Scientist: The target is a PIN domain nuclease from a Candidatus Pacearchaeota archaeon. The site spans helices and neighboring loops and strands, and the binder is an antibody Fv.

Target sequence: MGIGIGTQNRKLCLDTSALIELYTDNEDIVDIVEKRDEICVTPITIFEFGKRKLPLVIIEDINKDHITLTLGYPEIILGLKIFKELVKKGDLINDNDILIGAICIANNVPLLTLNKKHFKKLERFGLKLV

Starting binder: VH: EVQLVESGGGLVQPGGSLRLSCAASGFTSPLDKNHWVRQAPGKGLEWVARIQIFTLKTRYADSVKGRFTISADTSKNTAYLQMNSLRAEDTAVYYCSRHNIMRGPRRNVWGQGTLVTVSS VL: DIQMTQSPSSLSASVGDRVTITCRASQDIDYNLAWYQQKPGKAPKLLIYSASSLQSGVPSRFSGSRSGTDFTLTISSLQPEDFATYYCQQSYNYPATFGQGTKVEIK

Structure prediction before any mutation:
């Protein structure tokens, strides 16, 4: 049942893979994004996207046009908690994916990603995937 | 803040053509979409067409497909609606509206509208 | 295409009245519904987006709600500047269809 009361699909967070596909006009990604009220990114998403060979004006546009979710102490603590549980289970994924997931969980915002294999390991911590 | 100004409306005979312009000023983004929405006299609103500024991909209402062409010139920050084979039922005020896909519907900007009258 | 059936087509009300306007979608559109206000000779003005979210600068007397495919715009205490025509619009699929409008007139 994925349709919960707290997931009214008003906000949607994009990871780097989804943001790339949005900028290359992937019709499936565009259709999903168009149906949401508010598109969020993380500081990690912006940094990873910006490492591409792009003019900085594009990065400034991203930050100006949408909500950048914060990476503060609560998100870091949640990320560390997730990291330690994943290590214990032998399910470790890269640090950036953990942090992106933690930010989305802490803000109760679903994540759109083309890299579902990695992020599925975070669903048990409350991550909602689109 | 973005402002939109439509122009190019006027009186035209059935079968004729007009080109509408939607000039944008202020900050715009390649992820912007430009829409045309029309309103016949005394009637409600009807979505007509849209273009995504970065990719130039277009969508049309069935009522205008094959007759209307939406386009954009990013160097002039302007979208256009080329209207051919005009019919009496195309008589309307034509509004342009513009929004950024990343900002969602809350950031829609509308122009003032331009009147197109199709009559003999 | 998704049909938006708006009711009533018109109503008469006095300043201070509570006004409700409804819109029914012909299929599930999730929360992808906006309410617009339009005054004669003016472009539509966005009031409510995503069924229930109030646009910045819009007075709090306006509210929106959803029950399945039924959507409601409520004006809790009508003011003189609220006499206008109101439209719902779905943005779930193209074409982005509007309801036929509700004219709110002074009694």
């Amino acid at each position: 049942m994925g349709i919960g009361i707290g997931t009214q699909n008003r906000k949607l967070c994009l990871d780097t893979s989804a943001l790339i596909e949005l900028y290359t006009d992937n019709e499936d990604i565009v259709d999903i994004v168009e149906k949401r009220d508010e598109i969020c990114v993380t500081p990690i998403t912006i940094f990873e996207f910006g490492k591409r060979k792009l003019p900085l004006v594009i990065i400034e546009d991203i930050n100006k046009d949408h909500i950048t979710l914060t990476l503060g102490y609560p998100e870091i603590i949640l990320g560390l908690k997730i990291f330690k549980e994943l290590v214990k289970k032998g399910d470790l994924i890269n640090d950036n994916d953990i942090l992106i997931g933690a930010i989305c969980i802490a803000n109760n915002v679903p994540l759109l990603t083309l890299n579902k294999k990695h992020f599925k390991k975070l669903e048990r911590f409350g991550l909602k995937l689109v | 803040e973005v402002q939109l100004v439509e122009s190019g409306g006027g009186l035209v005979q059935p079968g004729g053509s007009l080109r509408l312009s939607c000039a944008a000023s202020g900050f715009t983004s390649p992820l912007d979409k430009n829409h045309w929405v029309r309103q016949a006299p005394g009637k409600g609103l009807e979505w007509v067409a849209r273009i995504q500024i970065f990719t130039l991909k277009t969508r049309y209402a069935d009522s205008v497909k094959g007759r209307f062409t939406i386009s954009a010139d990013t160097s002039k920050n302007t979208a256009y609606l080329q209207m051919n084979s005009l019919r009496a039922e195309d008589t309307a005020v034509y509004y342009c509206s513009r929004h950024n896909i990343m900002r969602g519907p809350r950031r829609n900007v509308w122009g003032q509208g331009t009147l197109v009258t199709v009559s003999s | 295409d998704i049909q938006m059936t708006q009711s009533p087509s018109s109503l008469s009300a006095s300043v201070g009245d509570r006004v409700t306007i409804t819109c029914r979608a012909s299929q599930d559109i999730d929360y992808n519904l906006a309410w617009y206000q339009q005054k004669p000779g003016k472009a539509p003005k966005l009031l409510i987006y995503s069924a229930s979210s109030l646009q910045s600068g819009v007075p709090s007397r306006f509210s929106g709600s959803r029950s399945g495919t039924d959507f409601t715009l409520t004006i809790s205490s009508l003011q003189p500047e609220d006499f206008a025509t109101y439209y719902c619009q779905q943005s779930y699929n193209y074409p982005a269809t509007f309801g036929q409008g509700t004219k709110v007139e002074i009694k």

How should I read the results?

Colleague: Every structure and change in binding here is predicted, not measured. Numbering is sequential along each chain. Binder residues carry HC or LC, for heavy or light chain; the rest are the target's. Each mutant is compared with the parent, the best design so far.

Scientist: HC R103 forms a salt bridge with D65. Does HC R103K weaken the interaction?

Colleague: No, the predicted interaction is essentially unaffected. Lysine keeps the bridge, so either positive side chain seems to serve. The parent stays.

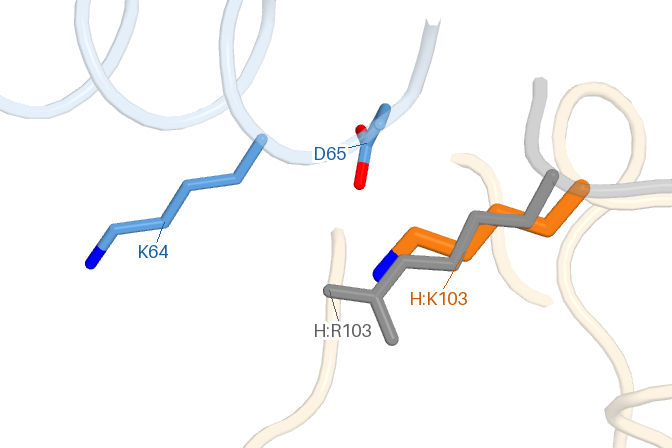
HC R103K near target K64 and D65, with the old side chain gray, the new one orange and target residues blue. Each close-up shows one of several predicted models, with close polar atoms joined by dashes; the text follows the consensus of the predictions, so the two can differ.

Scientist: HC P30 grazes I58 and D61, and HC T55 rests against D25. With HC P30L/T55A, should we expect improvement?

Colleague: Yes, a large improvement is expected, and this becomes the parent. HC L30 packs against I58 and D61, its backbone hydrogen-bonding to D61, while HC A55 meets T24. Leucine may fit this helix better and free the CDR-H1 backbone, but neither substitution can be credited alone.

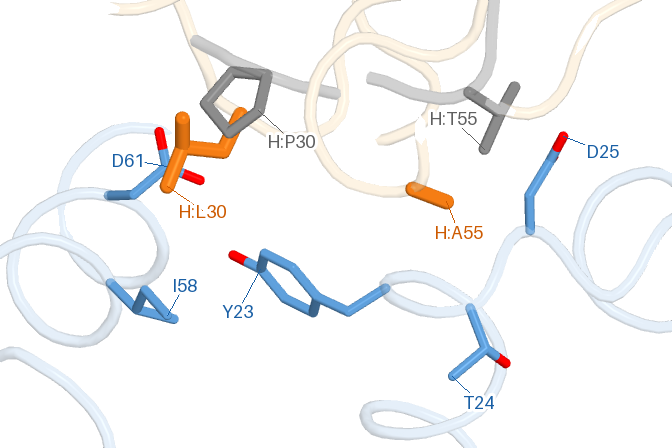
HC P30L/T55A with target Y23, T24, D25, I58 and D61.

Scientist: HC K33, in CDR-H1, makes a salt bridge with E34. How would you describe the impact of HC K33Y?

Colleague: Positive, the predictions say, so it carries forward. Tyrosine gives up the bridge, hydrogen-bonds to D25 and lies against D25 and V30. A ring with a hydroxyl probably suits this partly polar, partly hydrophobic surface.

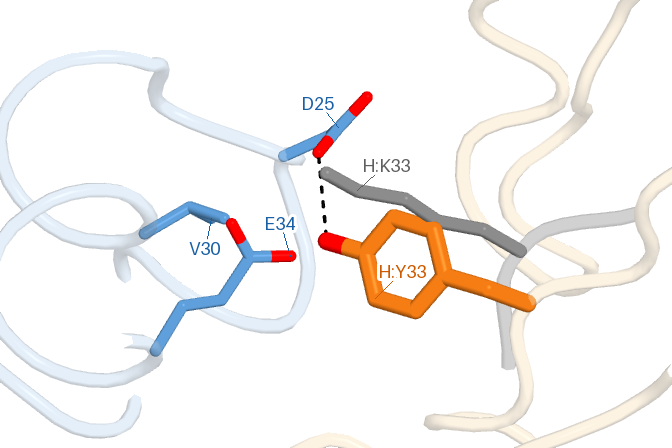
HC K33Y with target D25, V30 and E34.

Scientist: Nearby, HC L31 sits against L22 and Y23. Does HC L31V leave binding intact?

Colleague: No, it severely impairs predicted binding, so leucine stays. Valine keeps Y23 but loses L22, apparently being too short to cover both hydrophobic residues.

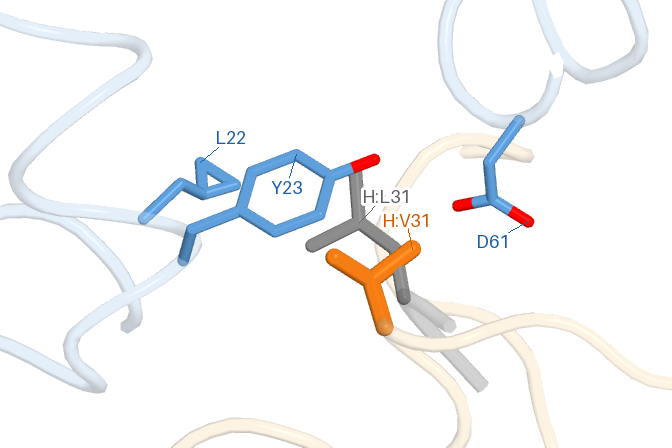
HC L31V with target L22, Y23 and D61.

Scientist: HC F54, in CDR-H2, contacts Y23 and I58, while HC N100, in CDR-H3, has no stable target partner. Does HC F54W/N100F weaken the interaction?

Colleague: Yes, the modelled interaction is much weaker, and the parent stands. Tryptophan touches Y23 and target P55 but leaves I58, and HC F100 still finds no partner. The larger ring may fit poorly between Y23 and I58, though HC N100F could also disturb its own loop.

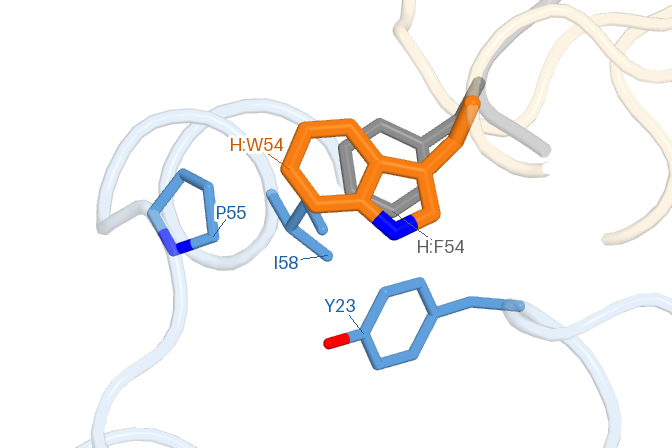
HC F54W with target Y23, P55 and I58.

Scientist: HC P105, in CDR-H3, only brushes R36. Should we expect HC P105N to improve the binder?

Colleague: Yes, improvement is expected, making this the parent. HC N105 forms a backbone-to-backbone hydrogen bond with R36 and also bonds to D37. The likely reason is that asparagine offers a backbone NH and a polar side chain, both absent from proline.

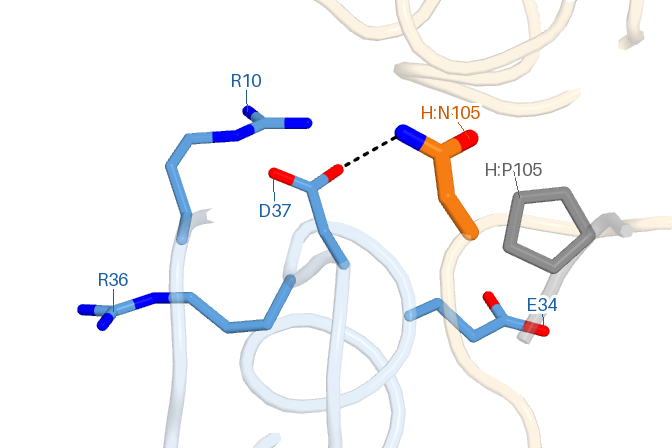
HC P105N with target R10, E34, R36 and D37.

Scientist: In the same loop, HC I101 nestles among L22, V30, V33 and E34. What is the impact of HC I101F?

Colleague: Strongly negative, by prediction, so isoleucine remains. Phenylalanine loses L22, the binder shifts, and the backbone bond between HC N105 and R36 disappears. The ring is probably too bulky for this hollow.

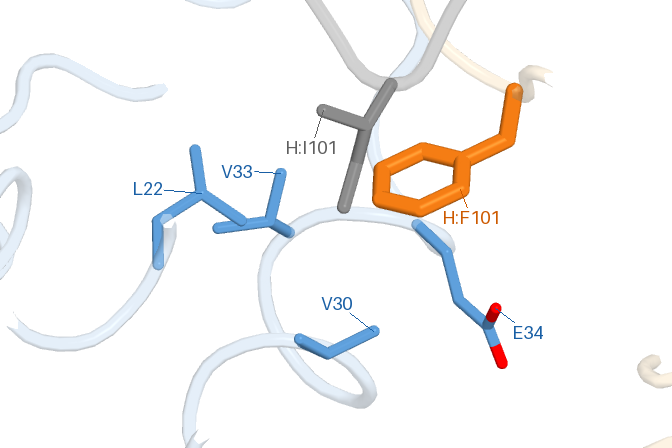
HC I101F with target L22, V30, V33 and E34.

Scientist: HC L31 covers L22 and Y23; LC Y92, in CDR-L3, leans on K35 and bonds to it through its own backbone. Does HC L31S/LC Y92W leave binding intact?

Colleague: No, computed binding suffers greatly, and neither is kept. Serine hydrogen-bonds to Y23 but loses L22, while tryptophan preserves the K35 contacts. That casts suspicion on serine, though this pair cannot separate the effects.

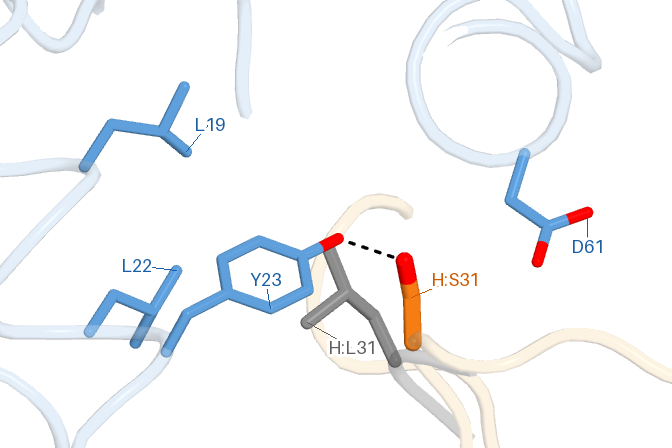
HC L31S with target L19, L22, Y23 and D61.

Scientist: With HC L31 on L22 and Y23, and HC A55 on T24, does HC L31I/A55R weaken the interaction?

Colleague: Yes, a sharp weakening is predicted, so the parent holds. Isoleucine touches Y23 without L22, and arginine stays on T24 without gaining a salt bridge. Leucine's shape may matter beyond its hydrophobicity, but arginine's bulk could contribute too.

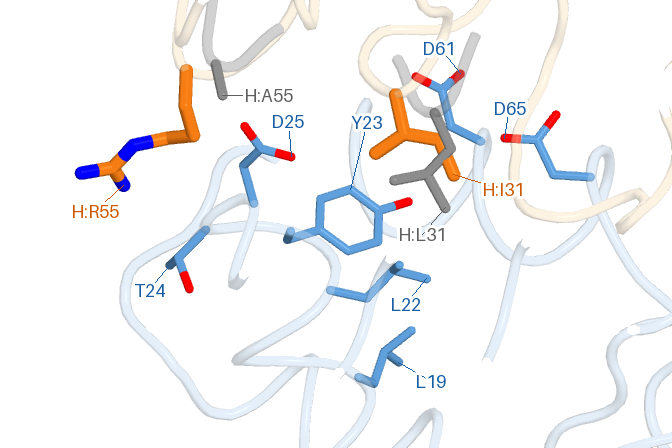
HC L31I/A55R with target residues including L22, Y23, T24 and D25.

Scientist: HC I101 contacts L22, V30, V33 and E34, and HC M102 reaches L14, L19, I39 and H66. If we introduce HC I101F/M102F, should the binder improve?

Colleague: No, expect a steep decline; both are dropped. HC F101 retains only E34, and HC F102 lies on L22 and V33 instead of methionine's partners. Rigid rings presumably cannot reach where the flexible methionine does, although HC I101F is already damaging alone.

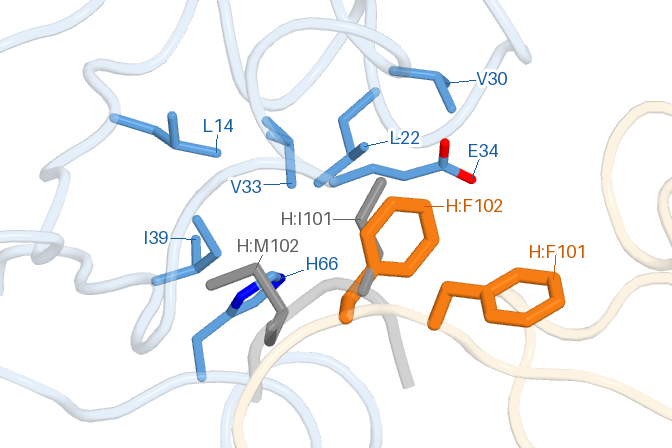
HC I101F/M102F with target L14, L22, V30, V33, E34, I39 and H66.

Scientist: Returning to HC L31 against L22 and Y23, how would you describe HC L31S by itself?

Colleague: Very negative in the predictions, leaving the parent unchanged. Serine hydrogen-bonds to Y23 and D65, but leucine's packing is gone, and HC L30 loses Y23 and V57. Polar bonds seem a poor replacement here, and the decline needs no help from LC Y92W.

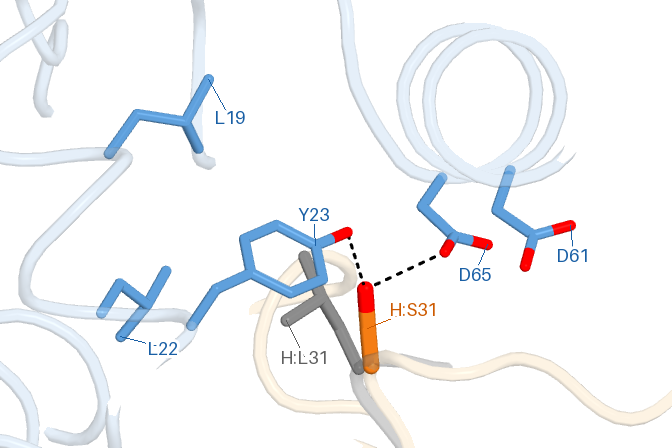
HC L31S with target L19, L22, Y23, D61 and D65.

Scientist: HC H99, in CDR-H3, makes only glancing contact with E34. Does HC H99Q leave binding intact?

Colleague: No, predicted binding is badly impaired, so histidine stays. Glutamine skims E34 similarly, so the local contacts do not explain it. HC L30 loses Y23, V57 and I58, which may indicate an indirect effect on loop placement.

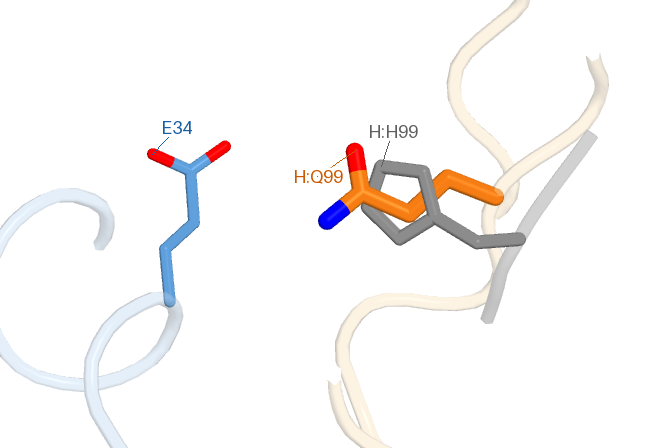
HC H99Q with target E34.

Scientist: HC Q52, in CDR-H2, lies against D25. Does HC Q52N weaken the interaction?

Colleague: Yes, greatly in the model, and glutamine is retained. Asparagine adds a hydrogen bond to D25, but HC Y33 loses its packing there, and HC L30 its packing on V57 and D61. Perhaps the shorter side chain makes its bond at its neighbors' expense.

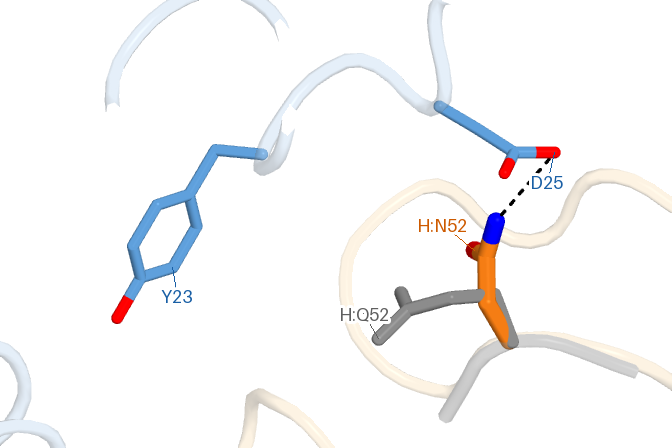
HC Q52N with target Y23 and D25.

Scientist: HC A55, also in CDR-H2, touches T24. Should we expect improvement from HC A55P?

Colleague: No, expect a large decline; alanine stays. Proline contacts D25 instead, as the original threonine does, and HC L30 loses packing on Y23, V57 and D61. Its constrained backbone may change how the loops sit.

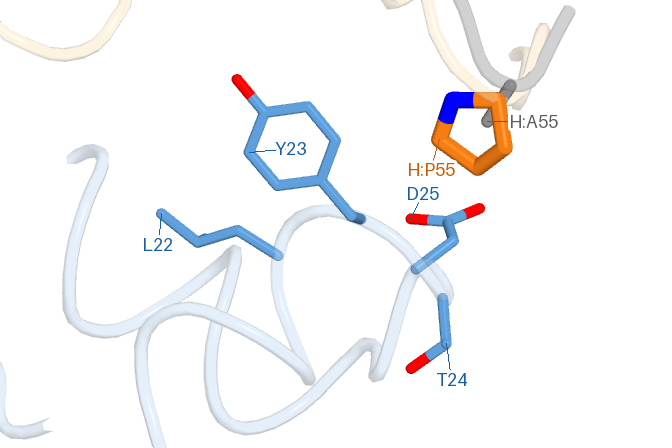
HC A55P with target L22, Y23, T24 and D25.

Scientist: Which design comes out best overall?

Colleague: The one carrying HC P30L/K33Y/T55A/P105N, with LC unchanged. It is predicted to bind far better than the start, and its interface is modelled with confidence.

Its sequence: VH: EVQLVESGGGLVQPGGSLRLSCAASGFTSLLDYNHWVRQAPGKGLEWVARIQIFALKTRYADSVKGRFTISADTSKNTAYLQMNSLRAEDTAVYYCSRHNIMRGNRRNVWGQGTLVTVSS VL: DIQMTQSPSSLSASVGDRVTITCRASQDIDYNLAWYQQKPGKAPKLLIYSASSLQSGVPSRFSGSRSGTDFTLTISSLQPEDFATYYCQQSYNYPATFGQGTKVEIK

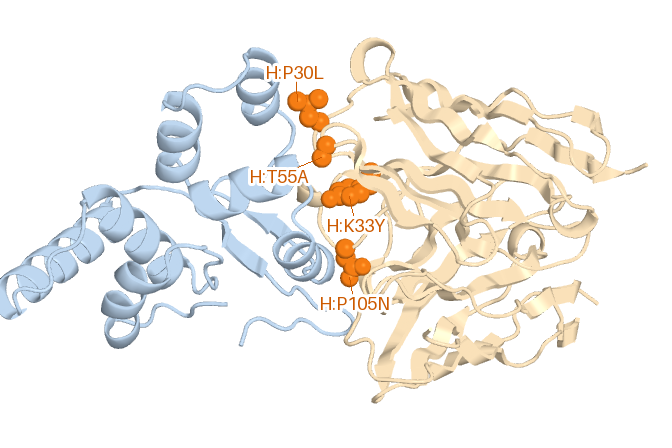
The final complex, with the target pale blue, the binder pale orange and side chains that differ from the start as orange spheres.

Scientist: So what does this target want from a binder?

Colleague: The predictions favor closely fitted hydrophobic side chains: HC L30, HC L31 and HC F54 over the patch formed by L22, Y23 and I58, HC I101 among L22, V30 and V33, and HC M102 reaching toward L14 and I39. Around these they favor hydrogen bonding, from HC Y33 to D25 and HC N105 to R36 and D37. Arginine or lysine serves at HC 103, and a small alanine at HC 55 accompanies HC L30.

They argue against shortening HC L31, placing a large ring at HC 101 or proline at HC 55, and assuming that mild changes at HC Q52 or HC H99 are harmless. In these models, an added hydrogen bond is a poor trade when it costs the hydrophobic packing.